Biochemist: Which surface does the binder cover? The target is a cupin type-2 domain-containing protein from Actinomycetes, possibly a single domain of it: MQIIAKSSLPTIQINGEVAAHILDASKHEGLSVSAFVVDVAADAGPPRHSHPYEEIFIVVDGTVRLEAGGEKIDATPEDIVVVPADVPHKFTALGPGRARMVNIHAAVEVVTEFVPDDDDHNESYAYNRPGN

The starting design is a 93-residue minibinder: ELEIDAEIDSPDPVSDHLIRWGAAMAAEAIIARLNADESLTAEELPFRIRLPVRNRSTGVITIIRLRGLAYRNADGQLVPRRNPEDYEREEVR

Co-folded model of the target and the binder:
């Protein structure tokens, strides 16, 4: 039996609060999947991104708006959401409280591709605009 | 210019991938603040990310400062001009 203390993991903190603990399976013998243990404030969440593997979102507390592949769901603790490989997605905690999730990454190594938001649409209209 | 504090704390040397995640989360937090401020009407707004990166095993903290630019999309919402990994990076010790 292997025990990994959450306090031993890398964290990302925003404004003094831990938003994520990161279980990267490549750093631990015997693990075949990775996870982000998420605890985000209302209205917080990552930008749009994708992975070359599926991600499974398990809501533990609160509600998140998950956007993936042009679809949206307000996911609650009743929901398990699967986003397929290479599908861009983002989520936002809806409040009023924090949202807590365990996000399983179906890979030993975490790989992330950050993608532009609606700016892709604006760039198709803005081919004559200055900047970039 | 606006800044937000984010921090990465790791038991091991911090990977570029983790730095990009910290920058991404911080950028979203800044953009949310900019969009909540109805007094901001500019089409382009610079922002900065102050990203302390703590190596827990050595106690060393490296401060990474990133500069970004927000632009309004077709819906009038500020979005980042570039992905977080494309931000200009300035490292201090």
């Amino acid at each position: 039996m292997q025990i990994i203390a959450k306090s031993s993991l890398p964290t990302i903190q925003i404004n003094g609060e831990v938003a994520a603990h990161i279980l990267d399976a490549s750093k631990h013998e015997g693990l075949s999947v990775s996870a982000f243990v998420v605890d985000v404030a209302a209205d917080a969440g990552p930008p749009r991104h994708s992975h070359p593997y599926e991600e499974i979102f398990i809501v533990v507390d609160g509600t998140v708006r998950l956007e993936a592949g042009g679809e949206k769901i307000d996911a609650t603790p009743e929901d398990i959401v699967v986003v397929p490989a290479d599908v861009p997605h983002k989520f936002t905690a809806l409040g009023p409280g924090r949202a807590r999730m365990v996000n399983i990454h179906a890979a030993v190594e975490v790989v992330t591709e950050f993608v532009p938001d609606d700016d892709d649409h604006n760039e198709s209209y803005a081919y004559n605009r200055p900047g970039n | 210019e606006l800044e937000i504090d984010a921090e990465i704390d790791s038991p091991d040397p911090v990977s570029d991938h983790l730095i990009r995640w910290g920058a991404a989360m911080a950028a979203e937090a800044i953009i949310a603040r900019l969009n909540a401020d109805e007094s901001l009407t500019a089409e382009e707004l610079p922002f900065r990310i102050r990203l302390p990166v703590r190596n827990r095993s050595t106690g060393v903290i490296t401060i990474i400062r990133l500069r970004g630019l927000a632009y309004r999309n077709a819906d009038g919402q500020l979005v980042p001009r570039r992905n977080p990994e494309d931000y200009e990076r300035e490292e201090v010790r």

Structural biologist: The binder's first strand pairs with the target's strand around Thr11 and Gln13, and its first helix covers target Ile12, Pro46, Pro47, Thr112 and Phe114. Every structure and outcome here is computed, with no binding measured. Each step is compared with the reference, the best design so far.

Biochemist: Start with E28D and V79T. Binder Glu28 rests on target Pro46 and Pro47 and forms a salt bridge with Lys90; Val79 grazes target Asp117.

Structural biologist: The predicted effect is neutral. Asp28 trades the bridge for a hydrogen bond to target Gly45's backbone, and Thr79 bonds to target Asp117, so gains may offset losses.

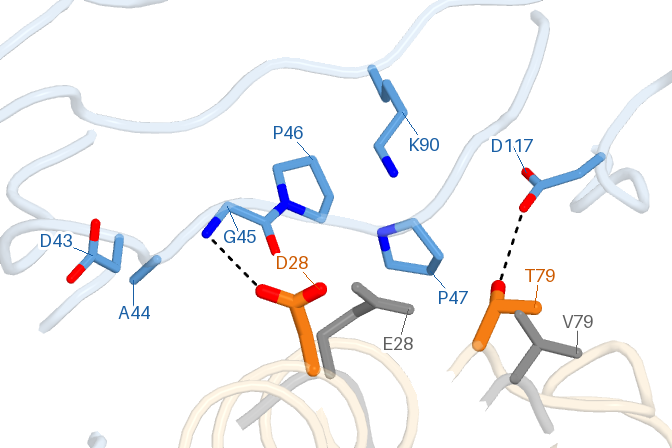
E28D and V79T near target Gly45, Lys90 and Asp117, with old side chains gray, new ones orange and target residues blue. Here and below, any dashes link polar atoms that lie close in one sampled model; some don't hold up in repeat predictions, and the text doesn't count them.

Biochemist: And A24T with M25I? Binder Ala24 meets target Pro47 and Phe114, while Met25 lies across target Ile12, Ile14, Gly45 and Pro46.

Structural biologist: The calculation strongly disfavors them and yields no reliable pose. Branched isoleucine may lack methionine's flexible reach, though neither mutation is isolated.

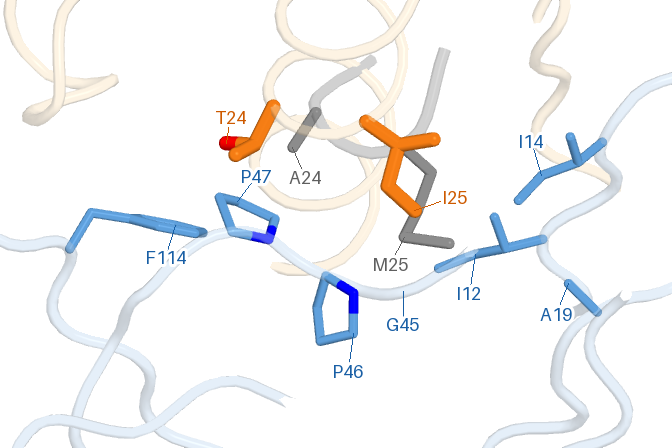
M25I and A24T beside target Ile12, Ile14, Pro46, Pro47 and Phe114.

Biochemist: What about I8Y and R33Q? Binder Ile8 brushes target Thr11 and Ile12; Arg33 just reaches target Asn15.

Structural biologist: The modelled interface deteriorates sharply, leaving the binder's placement uncertain. Tyrosine may be too bulky beside the paired strands.

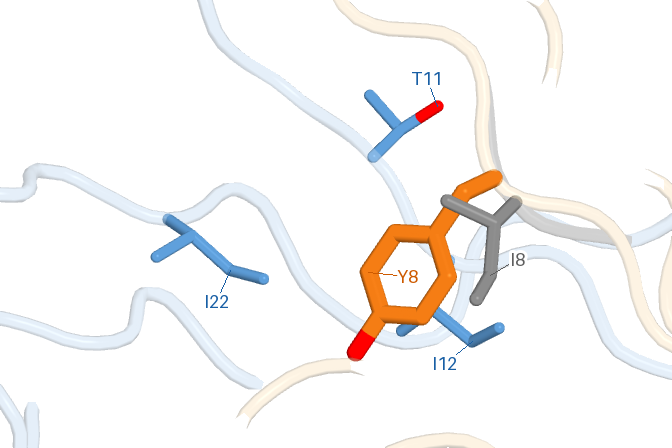
I8Y near target Thr11, Ile12 and Ile22.

Biochemist: R33Q returns with E7R and A24V, at the binder's backbone pairing with target Gln13 and its contact with target Pro47 and Phe114.

Structural biologist: Predicted binding hardly changes. Arg7 keeps the pairing, which needs only backbone atoms, and Val24 keeps alanine's partners. Tolerance of Gln33 and branched Val24 casts suspicion on I8Y and M25I earlier.

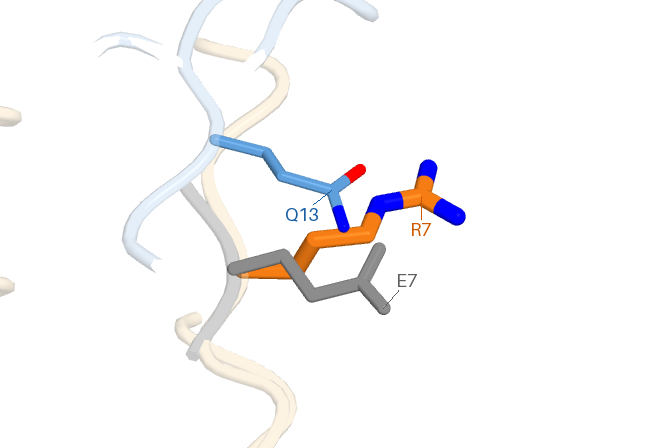
E7R beside target Gln13.

Biochemist: Next come A6H and L18F. Binder Ala6 skims target Gln13 and Ile14, and Leu18 sits against target Pro10 and Ile12.

Structural biologist: The predicted effect is strongly negative, with no dependable pose. Either added ring could crowd the target's strand.

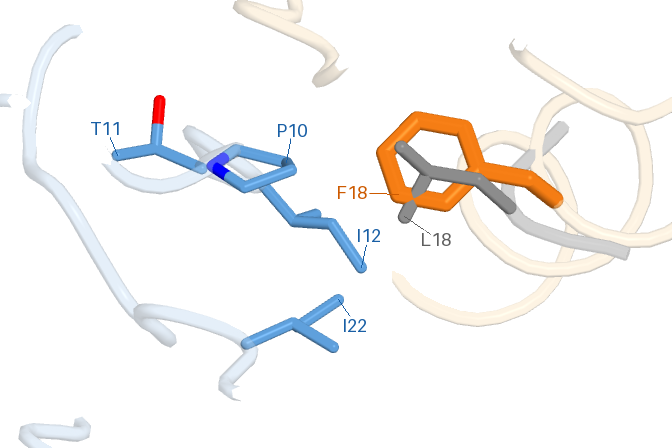
L18F, laid onto the earlier design's pose, near target Pro10, Ile12 and Ile22.

Biochemist: How do E28T and R33K fare, replacing the binder's partners for target Lys90 and Asn15?

Structural biologist: The calculation shows no real preference. Thr28 only brushes target Gly45, Pro46 and Pro47, and Lys33 has no lasting contact. The salt bridge appears dispensable.

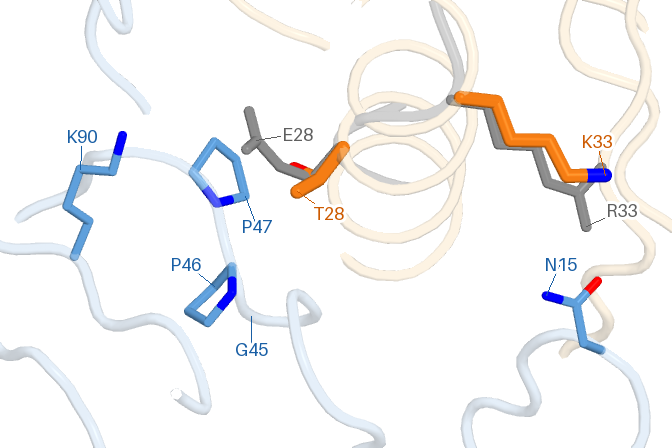
E28T and R33K with target Asn15, Pro46, Pro47 and Lys90.

Biochemist: Now S10Y, R56N and R81H. Binder Ser10 touches target Pro10, Arg56 hydrogen-bonds to the backbone of target Ser7 and Leu9, and Arg81 has no regular partner.

Structural biologist: They are predicted to impair binding severely, and no trustworthy pose emerges. Asparagine may fall short of that backbone, or tyrosine may crowd the proline.

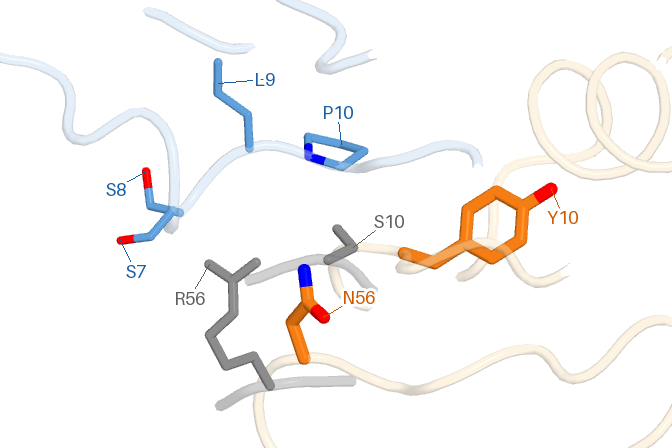
R56N and S10Y near target Ser7, Ser8, Leu9 and Pro10.

Biochemist: What of D9S and R20Q? Binder Asp9 pairs with target Thr11 through the backbone; Arg20 grazes target Thr112 and Phe114.

Structural biologist: The modelled interface improves, and this becomes the reference. Ser9 keeps the pairing, Gln20 brushes target Phe114, and binder Glu28 no longer sits near the like-charged target Asp117. That might help, but the contacts offer no clear explanation.

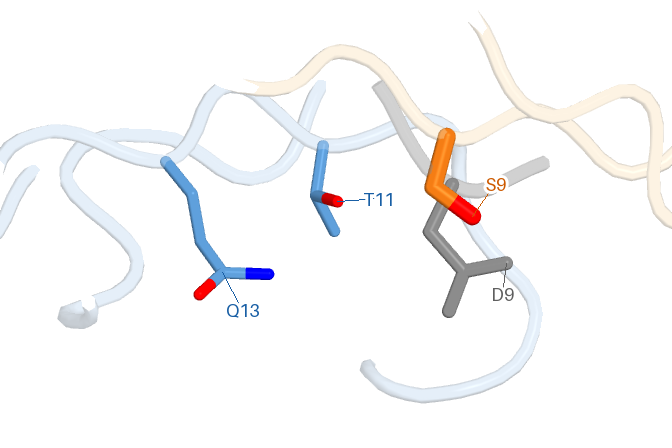
D9S beside target Thr11 and Gln13.

Biochemist: Take L18S, A29S and N83K. Binder Leu18 contacts target Ile12, Ala29 skims target Ile14, and Asn83 lies against target Phe114, hydrogen-bonding to its backbone.

Structural biologist: The set is heavily disfavored by the calculation. Ser18 leaves target Ile12, Ser29 still skims Ile14, and Lys83 only grazes Phe114. Lost nonpolar packing is a plausible cause.

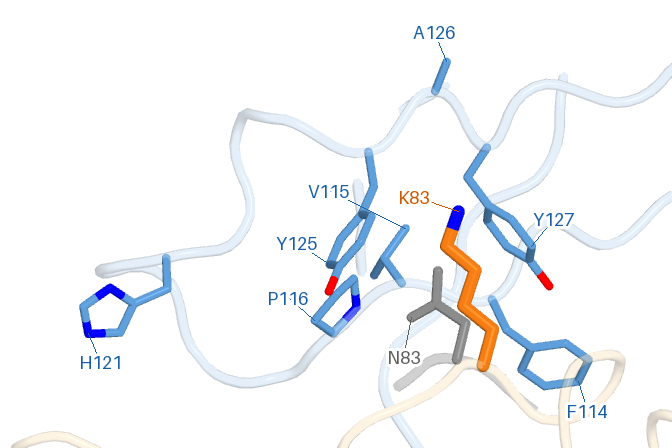
N83K near target Phe114, Val115 and Pro116.

Biochemist: And E7Q, I8K and R56V? Binder Glu7 pairs with target Gln13, Ile8 brushes target Thr11, and Arg56 now bonds to the backbone of target Ser8 and Leu9.

Structural biologist: Predicted binding suffers greatly, and the pose is unresolved. Valine's side chain cannot donate hydrogen bonds, and lysine brings charge to a nonpolar position; either could be responsible.

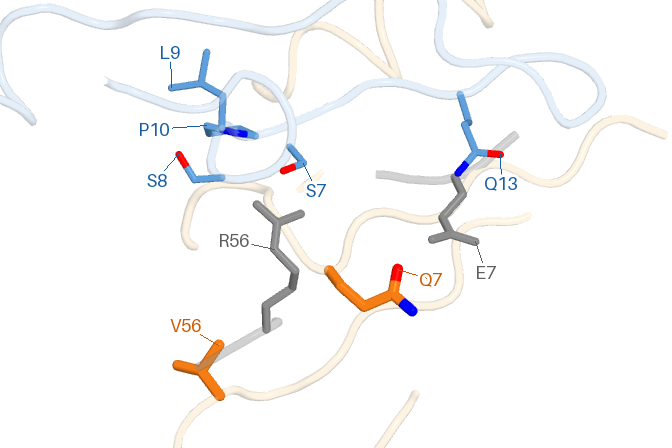
R56V and E7Q, laid onto the earlier design's pose, near target Ser8, Leu9 and Gln13.

Biochemist: Then I4M and S9Q, where binder Ile4 leans on target Asn15 and Ser9 pairs with target Thr11?

Structural biologist: The predicted effect is negative. Gln9 still pairs, but Met4 makes only glancing contact, and binder Arg56 loses its bond to target Ser8. Both ends of the pairing may loosen.

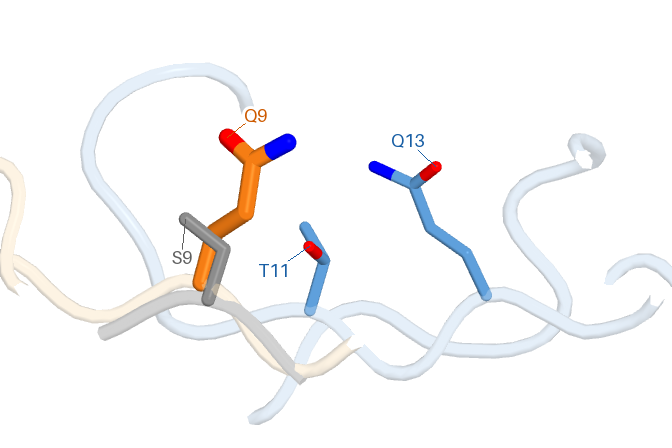
S9Q beside target Thr11 and Gln13.

Biochemist: Consider A24D and E28N, at the binder's contacts with target Pro46, Pro47, Phe114 and Lys90.

Structural biologist: The modelled interface deteriorates. Asp24 keeps alanine's neighbors, Asn28 bonds to target Gly45's backbone, and binder Asn83 loses its bond to target Phe114. Since position 28 has tolerated substitutions, a charge against nonpolar rings at 24 is the likelier problem.

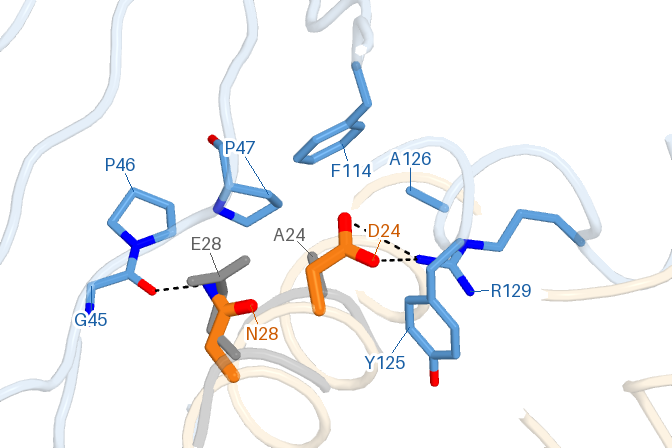
E28N and A24D near target Gly45, Pro46, Pro47 and Phe114.

Biochemist: What happens with E7S, I8V and N83L? The old binder residues pair with target Gln13, brush Thr11 and bond to Phe114, respectively.

Structural biologist: They are predicted to improve binding, and all enter the reference. Ser7 keeps the pairing, and Val8 settles against target Ile12 as binder Leu18 leaves it. Leu83 spreads over target Phe114, Val115 and Pro116. That nonpolar coverage may outweigh the lost hydrogen bond, though the credit cannot be divided.

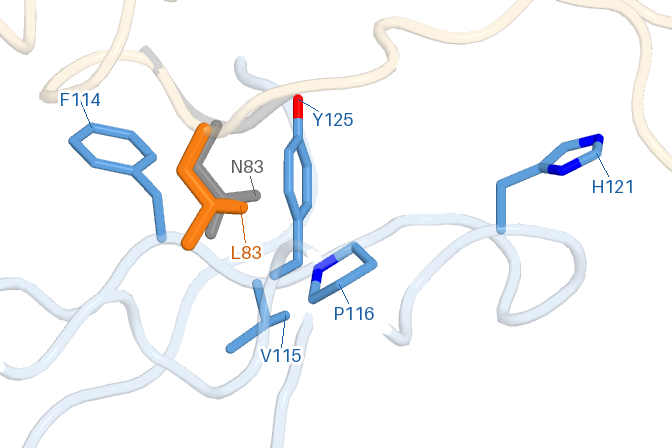
N83L beside target Phe114, Val115 and Pro116.

Biochemist: How about D5N and W21M? Binder Asp5 pairs with target Asn15. Trp21 contacts target Ile12, Phe36, Pro46, His49, Thr112 and Phe114, and hydrogen-bonds to Thr112.

Structural biologist: The calculation disfavors them. Asn5 preserves its contacts, whereas Met21 loses the hydrogen bond along with target Phe36, Pro46 and His49. The broad indole ring probably fills space that methionine cannot.

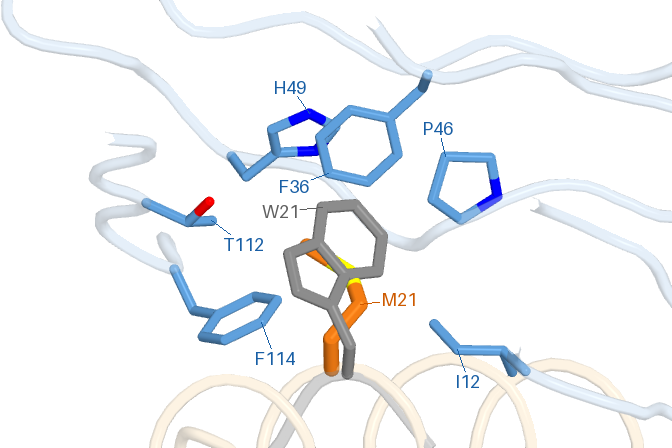
W21M among target Ile12, Phe36, Pro46, His49, Thr112 and Phe114.

Biochemist: And P11D with E28Q? Binder Pro11 rests on target Pro10, and Glu28 bridges to target Lys90 while lying near Asp117.

Structural biologist: The modelled interface is about as good, so the reference stays. Asp11 contacts target Ser8, and Gln28 keeps target Pro46 and Pro47. Losing attraction and repulsion together may balance out.

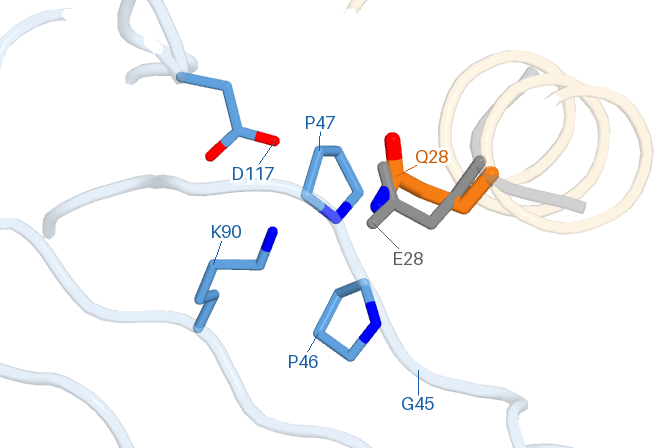
E28Q near target Pro46, Pro47, Lys90 and Asp117.

Biochemist: Now V8A, G22S and N73D. Binder Val8 sits against target Ile12, Gly22 skims it, and Asn73 has no persistent contact.

Structural biologist: The predicted effect is sharply negative, and the pose shifts. Ala8 leaves target Ile12, Ser22 still skims it, and Asp73 finds no partner. Binder Leu83 loses target Val115 and Pro116. Alanine may be too small, or serine may crowd the helix.

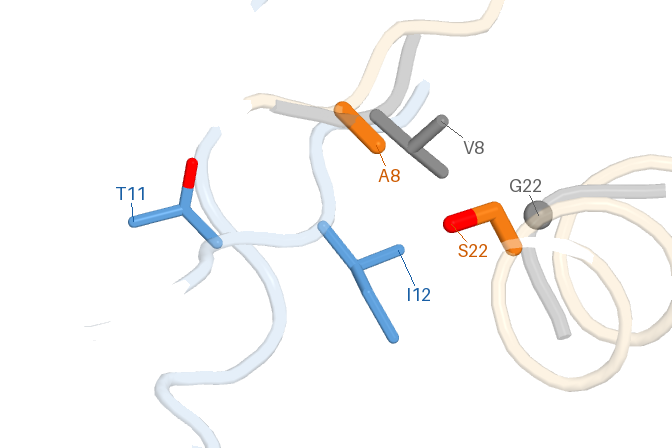
V8A and G22S near target Thr11 and Ile12.

Biochemist: Which design is best overall?

Structural biologist: The one carrying E7S, I8V, D9S, R20Q and N83L, with a confidently modelled interface and far better predicted binding than the start: ELEIDASVSSPDPVSDHLIQWGAAMAAEAIIARLNADESLTAEELPFRIRLPVRNRSTGVITIIRLRGLAYRNADGQLVPRRLPEDYEREEVR

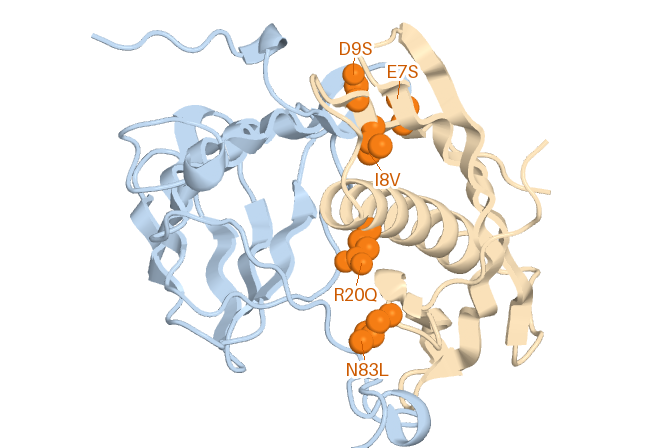
The whole final complex, target pale blue and binder pale orange, with side chains that differ from the start as orange spheres.

Biochemist: So what does this target want?

Structural biologist: The predictions favor backbone pairing of binder positions 5, 7 and 9 with target Asn15, Gln13 and Thr11, and a modest nonpolar residue at 8 against target Ile12. On the binder's helix, they favor keeping Trp21's large ring, flexible Met25, aliphatic Leu18, a small nonpolar residue at 24, and His17, which bonds to target Thr112 but is never varied. Binder Arg56 supplies long-reaching hydrogen bonds to the target's backbone, and Leu83 covers target Phe114 to Pro116. Binder positions 28 and 33 are forgiving.

Because the mutations come in groups, the cautions are inferences: avoid rings at binder positions 6, 8, 10 and 18, charge at 8 or 24, and shrinking Leu18, Trp21 or Arg56.